Client: How does the starting minibinder sit on its target, a minor capsid protein from Paenibacillus?

The target sequence is: MAFIPMHQTAVISPFTGNDPDYNEPQYGADYSLACRFDEGVKLVRNRNGEEVVSVGAFLFDKLADISINDRLTFTNELGTVTTYDPLTISVIRDFSGRPILTEVSV

The starting design is: MSDSDLSPEELDERLTEVGAYFIREIRANGGKPPPDEELRDNIRRVKRFFPPELAEELEELLQ

The two are predicted to dock like this:
Amino acid sequence: MAFIPMHQTAVISPFTGNDPDYNEPQYGADYSLACRFDEGVKLVRNRNGEEVVSVGAFLFDKLADISINDRLTFTNELGTVTTYDPLTISVIRDFSGRPILTEVSV
Amino acid sequence: MSDSDLSPEELDERLTEVGAYFIREIRANGGKPPPDEELRDNIRRVKRFFPPELAEELEELLQ
């Protein structure tokens, strides 16, 4: 069977700061972005040089407005809802240096 | 509408377009990967998200 593209969406919860009284993260209004999610356990190296375990990667179009402290929520084909915290964010640029894709490892 | 508001169907079309773009640029460079090591590494990492025929072609071109 020929390749059939999968249509996926991630819900992004933007981090807005910690509650100073309880030291708990606060999130703003959720929004959705079309994505492709590739599940798979791998070791990734963050900008601090630390090896961390990644359970998957999200791919978004162009320069996605996602920060390292944001939260991503994904619902799979079985209806299972999983929440992920970004480990790395990489902007992929074209040959002219323009942002073409954003990859978020989680 | 922002750059981040693509529908899922539009993202699939976008990924096909990006994969085809990388193939065309490498072929236009005599079939050799770009000298920019960061760009080569980025293509190697993200090609798995492209339609399989494009990902296979990129894998061969990046050998």

Consultant: It lays two helices across the target's strands and neighbouring loops. On the first helix, Leu11 rests against target Ala34, Cys35, Arg36 and Asp61, while Asp12 and Arg14 form salt bridges with target Arg36 and Asp61 respectively. Further along, binder Tyr21 and Phe22 gather around target Phe95. The second helix covers target Ile92 and offers arginines to target Asp38 and Glu103.

All structures and binding effects here are computed estimates, untested by experiment. Each design mutates the best binder so far, which we call the template.

Client: Rate leucine 11 to phenylalanine: helps, hurts, or neutral?

Consultant: It is predicted to help. The ring keeps leucine's contacts and also reaches target Leu59, Phe60 and Leu101, suggesting that it fills a hydrophobic patch more completely. Binder Asp12 also gains a hydrogen bond to the backbone of target His7, and the backbone of binder Phe49 gains one to target Arg36. This design becomes the template.

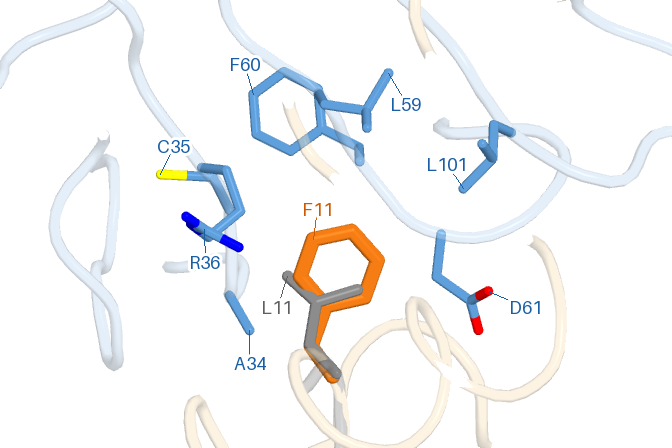
Leucine 11 to phenylalanine, with the old side chain gray, the new one orange, and target residues including Ala34, Leu59 and Phe60 blue. Dashes in these pictures mark polar contacts in a single prediction; the text follows the consensus of the predictions, so the two can differ.

Client: What do arginine 14 to glutamine, asparagine 42 to valine and phenylalanine 50 to leucine do to binding?

Consultant: They greatly impair predicted binding, leaving no reliable placement on the target. In the template, Arg14 pairs with target Asp61 and hydrogen bonds to the backbone of target Ile100, Asn42 touches target Ile92, and Phe50 meets target Leu101. Neutral glutamine cannot keep the salt bridge, which may matter, but the three effects cannot be separated.

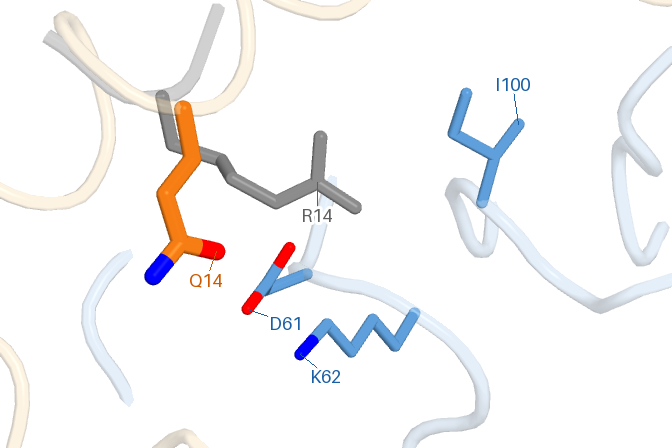
Arginine 14 to glutamine, overlaid on the template's pose, with target Asp61, Lys62 and Ile100.

Client: Briefly, how do serine 4 to glutamine, glutamate 9 to lysine and phenylalanine 22 to glutamine change binding?

Consultant: They sharply erode modelled binding, and the binder's position becomes uncertain. The template's Ser4 only grazes target Leu33, Glu9 lies against target His7, and Phe22 against target Phe95. Trading that aromatic partner for a polar amide is a plausible cost, though the charge reversal at position 9 could also contribute.

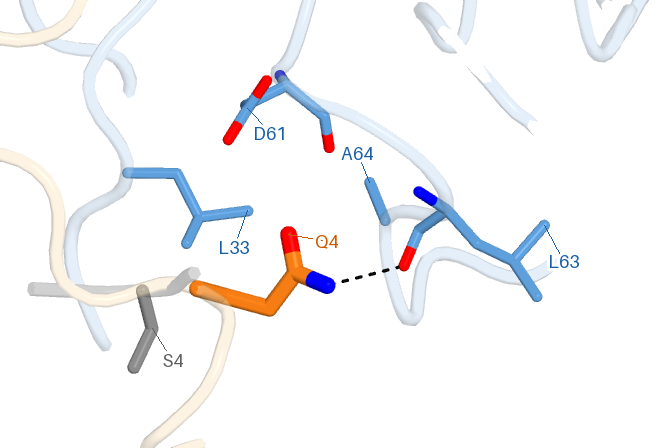
Serine 4 to glutamine, with target Leu33, Asp61 and Leu63.

Client: Do arginine 14 to glutamate, valine 18 to threonine and arginine 45 to leucine bring a gain in affinity?

Consultant: No, predicted affinity falls steeply, with no dependable complex. The template's Arg14 and Arg45 pair with target Asp61 and Glu103, and Val18 touches target Ile100 and Leu101. In that arrangement, glutamate would face another acid, leucine would forfeit a salt bridge, and threonine would bring a hydroxyl into a hydrophobic contact.

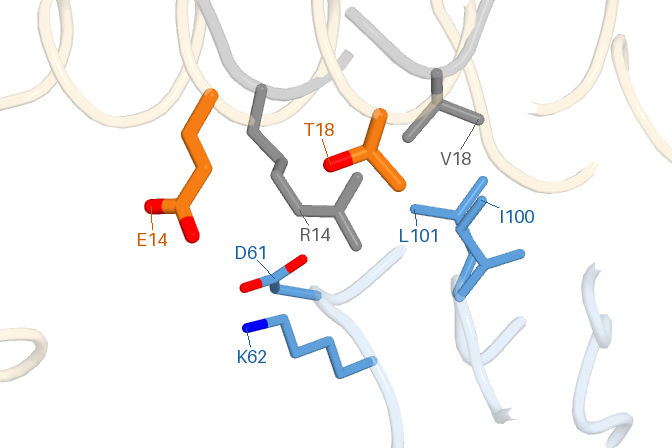
Arginine 14 to glutamate and valine 18 to threonine, overlaid on the template's pose, with target Asp61, Ile100 and Leu101.

Client: Does valine 46 to tryptophan help, hurt, or make no difference?

Consultant: It is predicted to hurt badly. Binder Val46 sits against target Leu59 and Ile92, and with tryptophan no convincing fit emerges. Both residues are hydrophobic, so size is the likely problem: there may be no room for an indole between the helix and the target's strands.

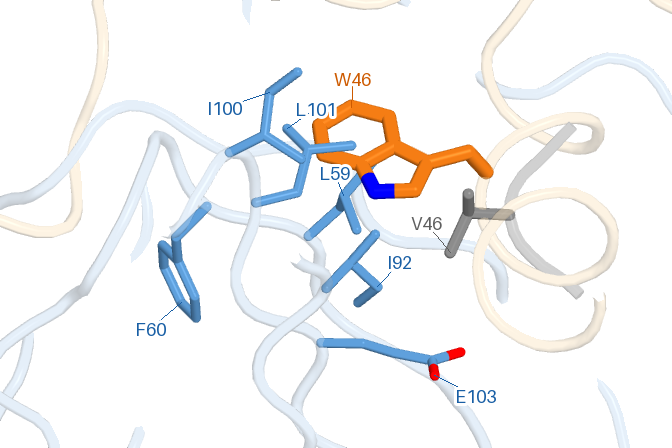
Valine 46 to tryptophan, overlaid on the template's pose, with target Leu59, Ile92 and Leu101.

Client: Explain what serine 4 to methionine, proline 8 to tyrosine and phenylalanine 11 to asparagine do to binding.

Consultant: They severely impair computed binding, and the binder has no clear placement. Its Ser4 makes little contact in the template, but Pro8 nestles against target His7, Gln8 and Ala34, where tyrosine may be too bulky. Small, polar asparagine also seems a poor substitute for Phe11 on the hydrophobic patch.

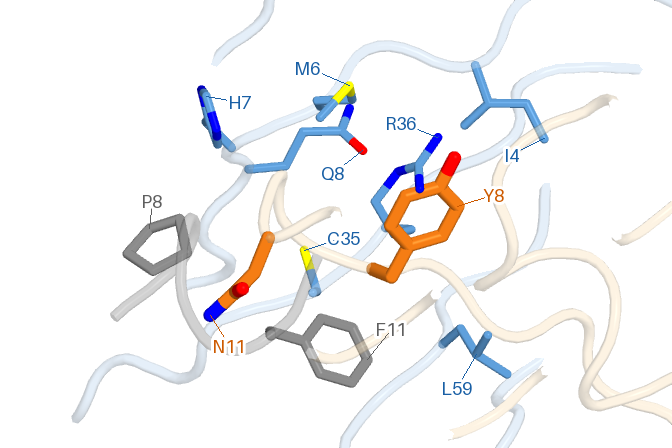
Phenylalanine 11 to asparagine and proline 8 to tyrosine, overlaid on the template's pose, with target His7, Gln8, Arg36 and Leu59.

Client: How does phenylalanine 49 to valine change binding?

Consultant: It erodes predicted binding heavily. Binder Phe49 spans target Ile4, Arg36, Asp38 and Leu59, whereas the valine design has no trustworthy pose. As the only mutation, it shows that this position matters. Valine is probably too short to cover that surface, and its branching is also less suited to a helix.

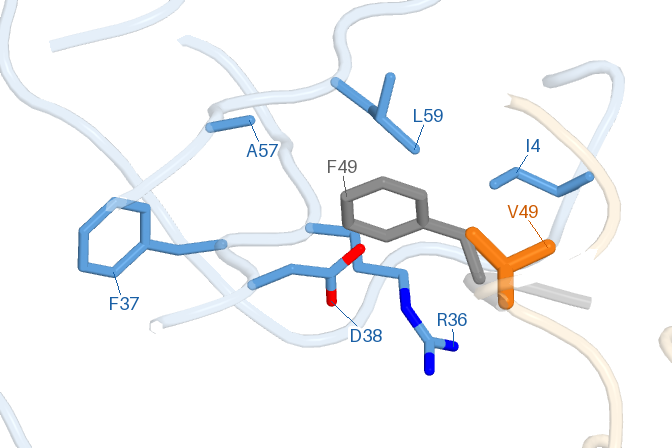
Phenylalanine 49 to valine, with target Ile4, Arg36, Asp38 and Leu59.

Client: Is there an affinity gain from phenylalanine 11 to asparagine, aspartate 12 to glutamate and phenylalanine 22 to isoleucine?

Consultant: No, expected affinity is far lower, and the binding geometry is unresolved. The template's Asp12 touches target Met6, hydrogen bonds to target His7 and pairs with target Arg36, a network that longer glutamate might strain. The design also gives up the rings facing target Leu59 and Phe95, so no one mutation can be blamed.

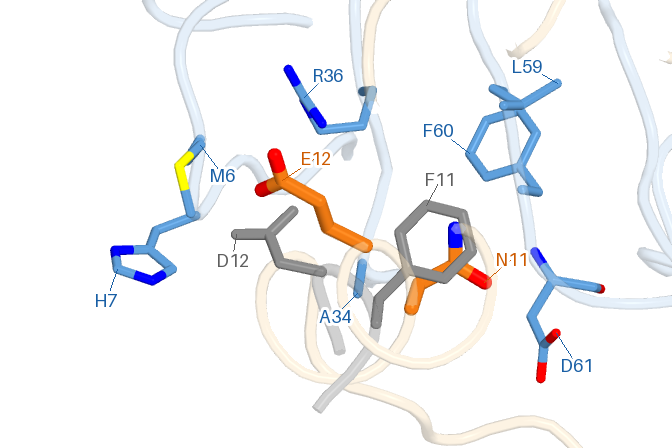
Phenylalanine 11 to asparagine and aspartate 12 to glutamate, overlaid on the template's pose, with target His7, Arg36 and Leu59.

Client: How would you rate glutamate 9 to leucine, phenylalanine 11 to tyrosine and phenylalanine 49 to tyrosine?

Consultant: Together they are predicted to hurt greatly, with no well-defined complex. Leucine replaces the binder's acid beside target His7, and each ring beside target Leu59 acquires a hydroxyl. A buried hydroxyl generally needs a hydrogen-bond partner, but this design cannot tell us whether either ring lacks one.

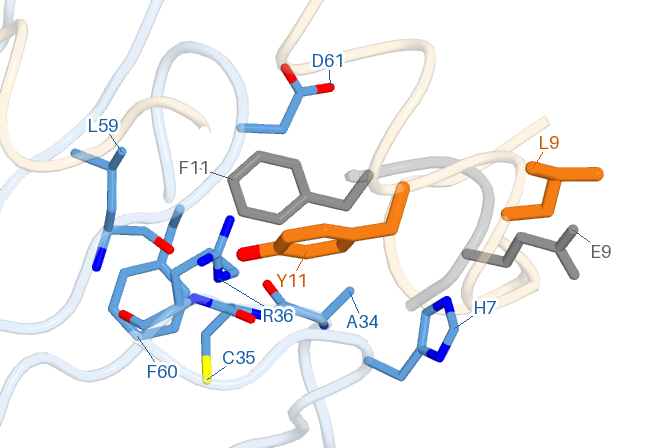
Phenylalanine 11 to tyrosine and glutamate 9 to leucine, overlaid on the template's pose, with target His7, Leu59 and Phe60.

Client: What happens to binding with methionine 1 to glutamine, serine 2 to proline and phenylalanine 49 to tyrosine?

Consultant: Predicted binding is enhanced. Binder Tyr49 stays against target Arg36, Asp38 and Leu59 and adds a hydrogen bond to target Glu103, though the contact with target Ile4 and the backbone bond to Arg36 drop out. The binder's first two residues, previously without steady contact, now engage: Gln1 brushes target Asp65, and Pro2 rests on target Tyr31 and Leu33.

Elsewhere, binder Ile43 meets target Phe95 and binder Arg48 pairs with target Glu103, while binder Val18 and Arg45 lose some packing. The credit cannot be divided, but Tyr49 is evidently acceptable here, which points toward positions 9 or 11 in the previous design. All three mutations enter the template.

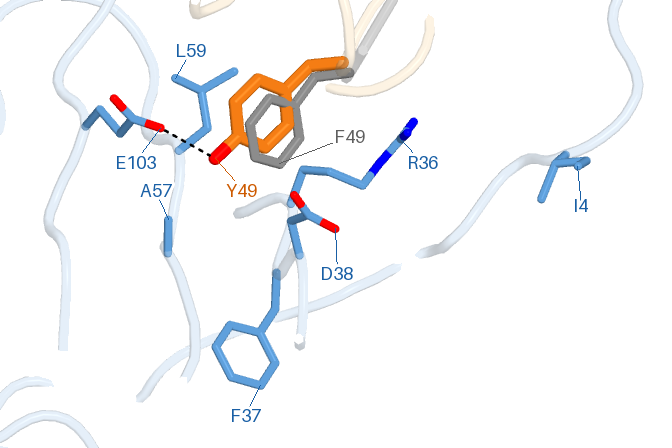
Phenylalanine 49 to tyrosine, with target Arg36, Asp38, Leu59 and Glu103.

Client: How is binding changed by leucine 6 to threonine, isoleucine 43 to methionine and arginine 48 to isoleucine?

Consultant: It is strongly eroded in the prediction. Binder Thr6 keeps its contact with target Asp61 and adds a hydrogen bond, and Met43 still meets target Phe95. However, Ile48 merely skims target Asp38, where arginine bridges to target Asp38 and Glu103. Binder Tyr49 also loses its bond to that glutamate, and binder Val18 and Tyr21 part from target Ile100. The lost charge pairing is a likely contributor.

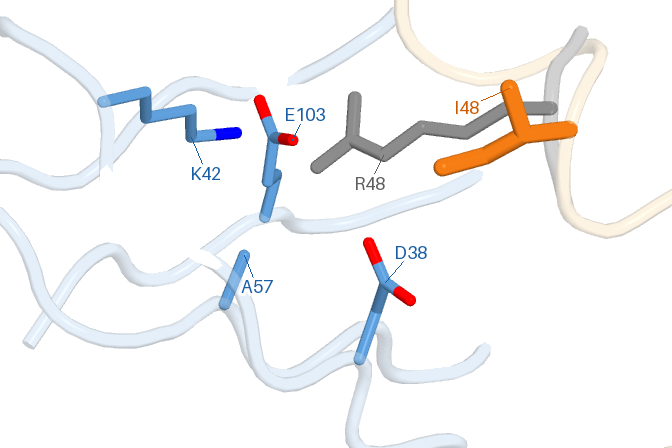
Arginine 48 to isoleucine, with target Asp38, Lys42 and Glu103.

Client: Does affinity rise with glutamine 1 to asparagine, phenylalanine 11 to tryptophan and arginine 14 to threonine?

Consultant: No, computed affinity drops sharply, and the binder cannot be placed with confidence. Its Gln1 is peripheral in the template, so the other two are likelier causes. Tryptophan may overfill the site that Phe11 occupies, and threonine lacks the charge and reach that link Arg14 to target Asp61 and Ile100.

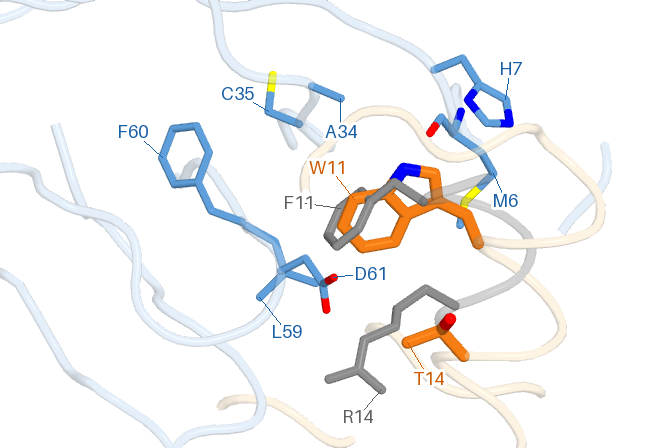
Phenylalanine 11 to tryptophan and arginine 14 to threonine, with target Ala34, Leu59, Phe60 and Asp61.

Client: Rate arginine 14 to aspartate, isoleucine 43 to lysine and arginine 48 to lysine: helpful, harmful, or neutral?

Consultant: Very harmful, by prediction, with no credible bound arrangement. Aspartate would put a negative charge near target Asp61, and binder Lys43 would put a charge where isoleucine meets target Phe95. Binder Lys48 keeps the positive charge facing target Asp38 and Glu103, but whether it can stand in for arginine remains open.

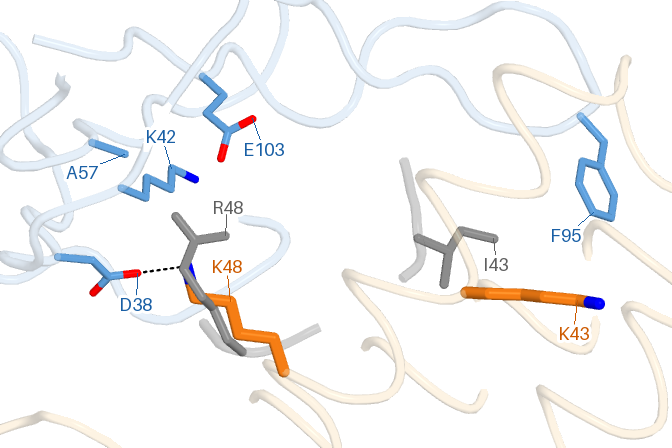
Arginine 48 to lysine and isoleucine 43 to lysine, with target Asp38, Phe95 and Glu103.

Client: What effect do glutamine 1 to leucine, arginine 14 to phenylalanine and proline 52 to isoleucine have?

Consultant: They greatly impair modelled binding, leaving the interface undefined. Phenylalanine offers bulk but cannot make the salt bridge or hydrogen bond of binder Arg14. The template's Gln1 hardly reaches the target and Pro52 has no lasting contact, although replacing a proline in the third helix could affect the fold.

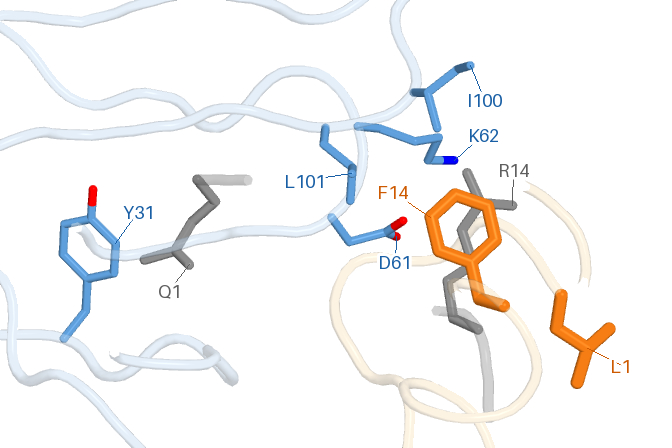
Arginine 14 to phenylalanine and glutamine 1 to leucine, with target Tyr31, Asp61 and Ile100.

Client: Briefly explain how tyrosine 21 to asparagine changes binding.

Consultant: It erodes predicted binding severely. Binder Tyr21 lies against target Asp94, Phe95 and Ile100 and hydrogen bonds to the backbone of Phe95, while asparagine holds no steady contact. Binder Val18 also loses target Ile100. New packing by binder Ile26 on target Phe95 and binder Arg45 on target Glu103 does not compensate. Tyrosine's ring and reach appear to anchor this end of the helix.

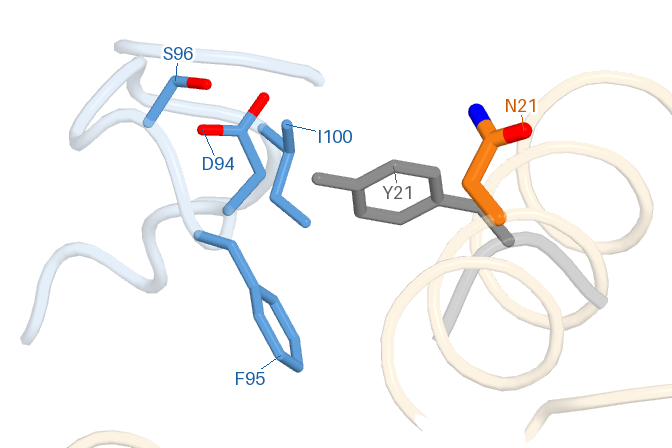
Tyrosine 21 to asparagine, with target Asp94, Phe95 and Ile100.

Client: Are proline 34 to phenylalanine, asparagine 42 to aspartate and glutamate 59 to arginine a gain-of-affinity combination?

Consultant: Yes, predicted affinity improves. Binder position 34 still touches target Phe95, position 42 still touches target Ile92, and binder position 59 has no steady contact before or after. An aromatic neighbour might suit target Phe95, but the contacts do not explain the gain. All three mutations join the template.

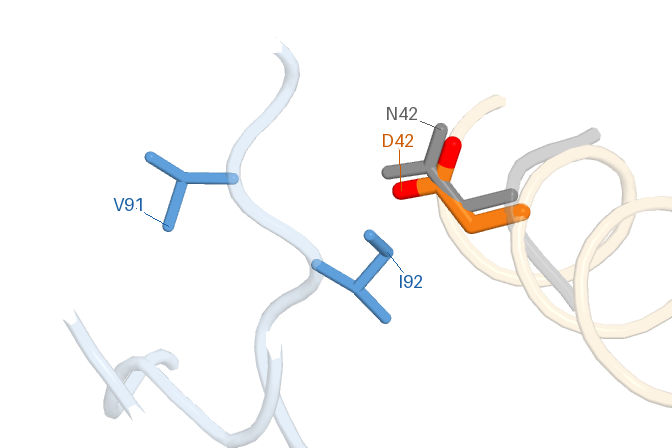
Asparagine 42 to aspartate, with target Val91 and Ile92.

Client: Do proline 2 to aspartate, phenylalanine 11 to leucine and aspartate 12 to phenylalanine help, hurt, or neither?

Consultant: They are expected to hurt a great deal, and no reliable pose remains. The binder loses the proline resting on target Leu33, the ring reaching target Phe60, and the acid bonded to target His7 and Arg36. Since the starting design docks with Leu11, that reversal alone seems an incomplete explanation, and losing the Asp12 network is a reasonable suspect.

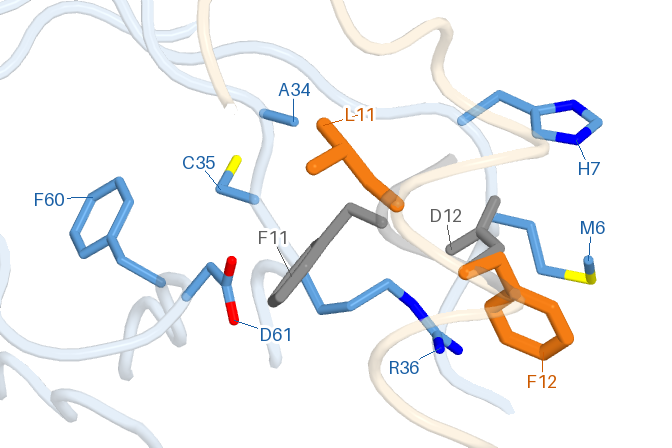
Phenylalanine 11 to leucine and aspartate 12 to phenylalanine, overlaid on the template's pose, with target His7, Arg36 and Phe60.

Client: Which design comes out best overall?

Consultant: The template carrying Gln1, Pro2, Phe11, Phe34, Asp42, Tyr49 and Arg59. It is predicted to bind far better than the starting design, with a confidently modelled interface.

Its sequence is: QPDSDLSPEEFDERLTEVGAYFIREIRANGGKPFPDEELRDDIRRVKRYFPPELAEELRELLQ

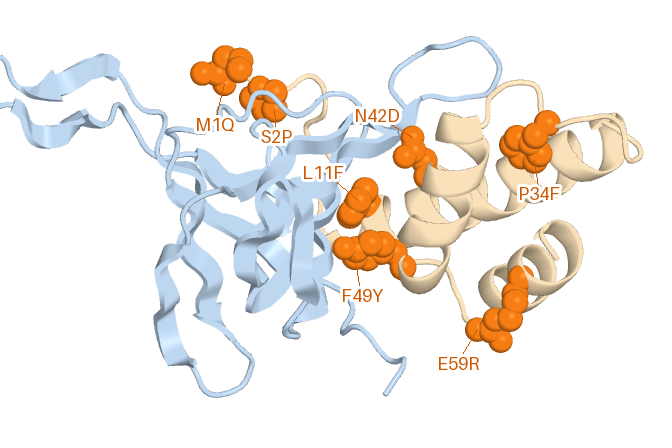
The whole final complex, with the target pale blue, the binder pale orange, and side chains that differ from the start as orange spheres.

Client: What does this target want from a binder?

Consultant: The predictions favor aromatic anchors on the binder: phenylalanine at 11 against target Leu59, Phe60 and Leu101, tyrosine at 21 against the target's Phe95 loop, and a ring at 49, where tyrosine can also bond to target Glu103. They favor a compact side chain at 46, beside target Ile92. Single mutations support the importance of each of these positions.

With less certainty, because the evidence comes from combined mutations, they favor complementary charges: binder Asp12 for target Arg36, binder Arg14 for target Asp61, and binder Arg45 and Arg48 for the target's acidic patch at Asp38 and Glu103. They also favor hydrophobic side chains at binder positions 22, 34 and 43 around target Phe95.

They argue against shrinking the aromatic anchors, crowding position 46, and removing or reversing those paired charges.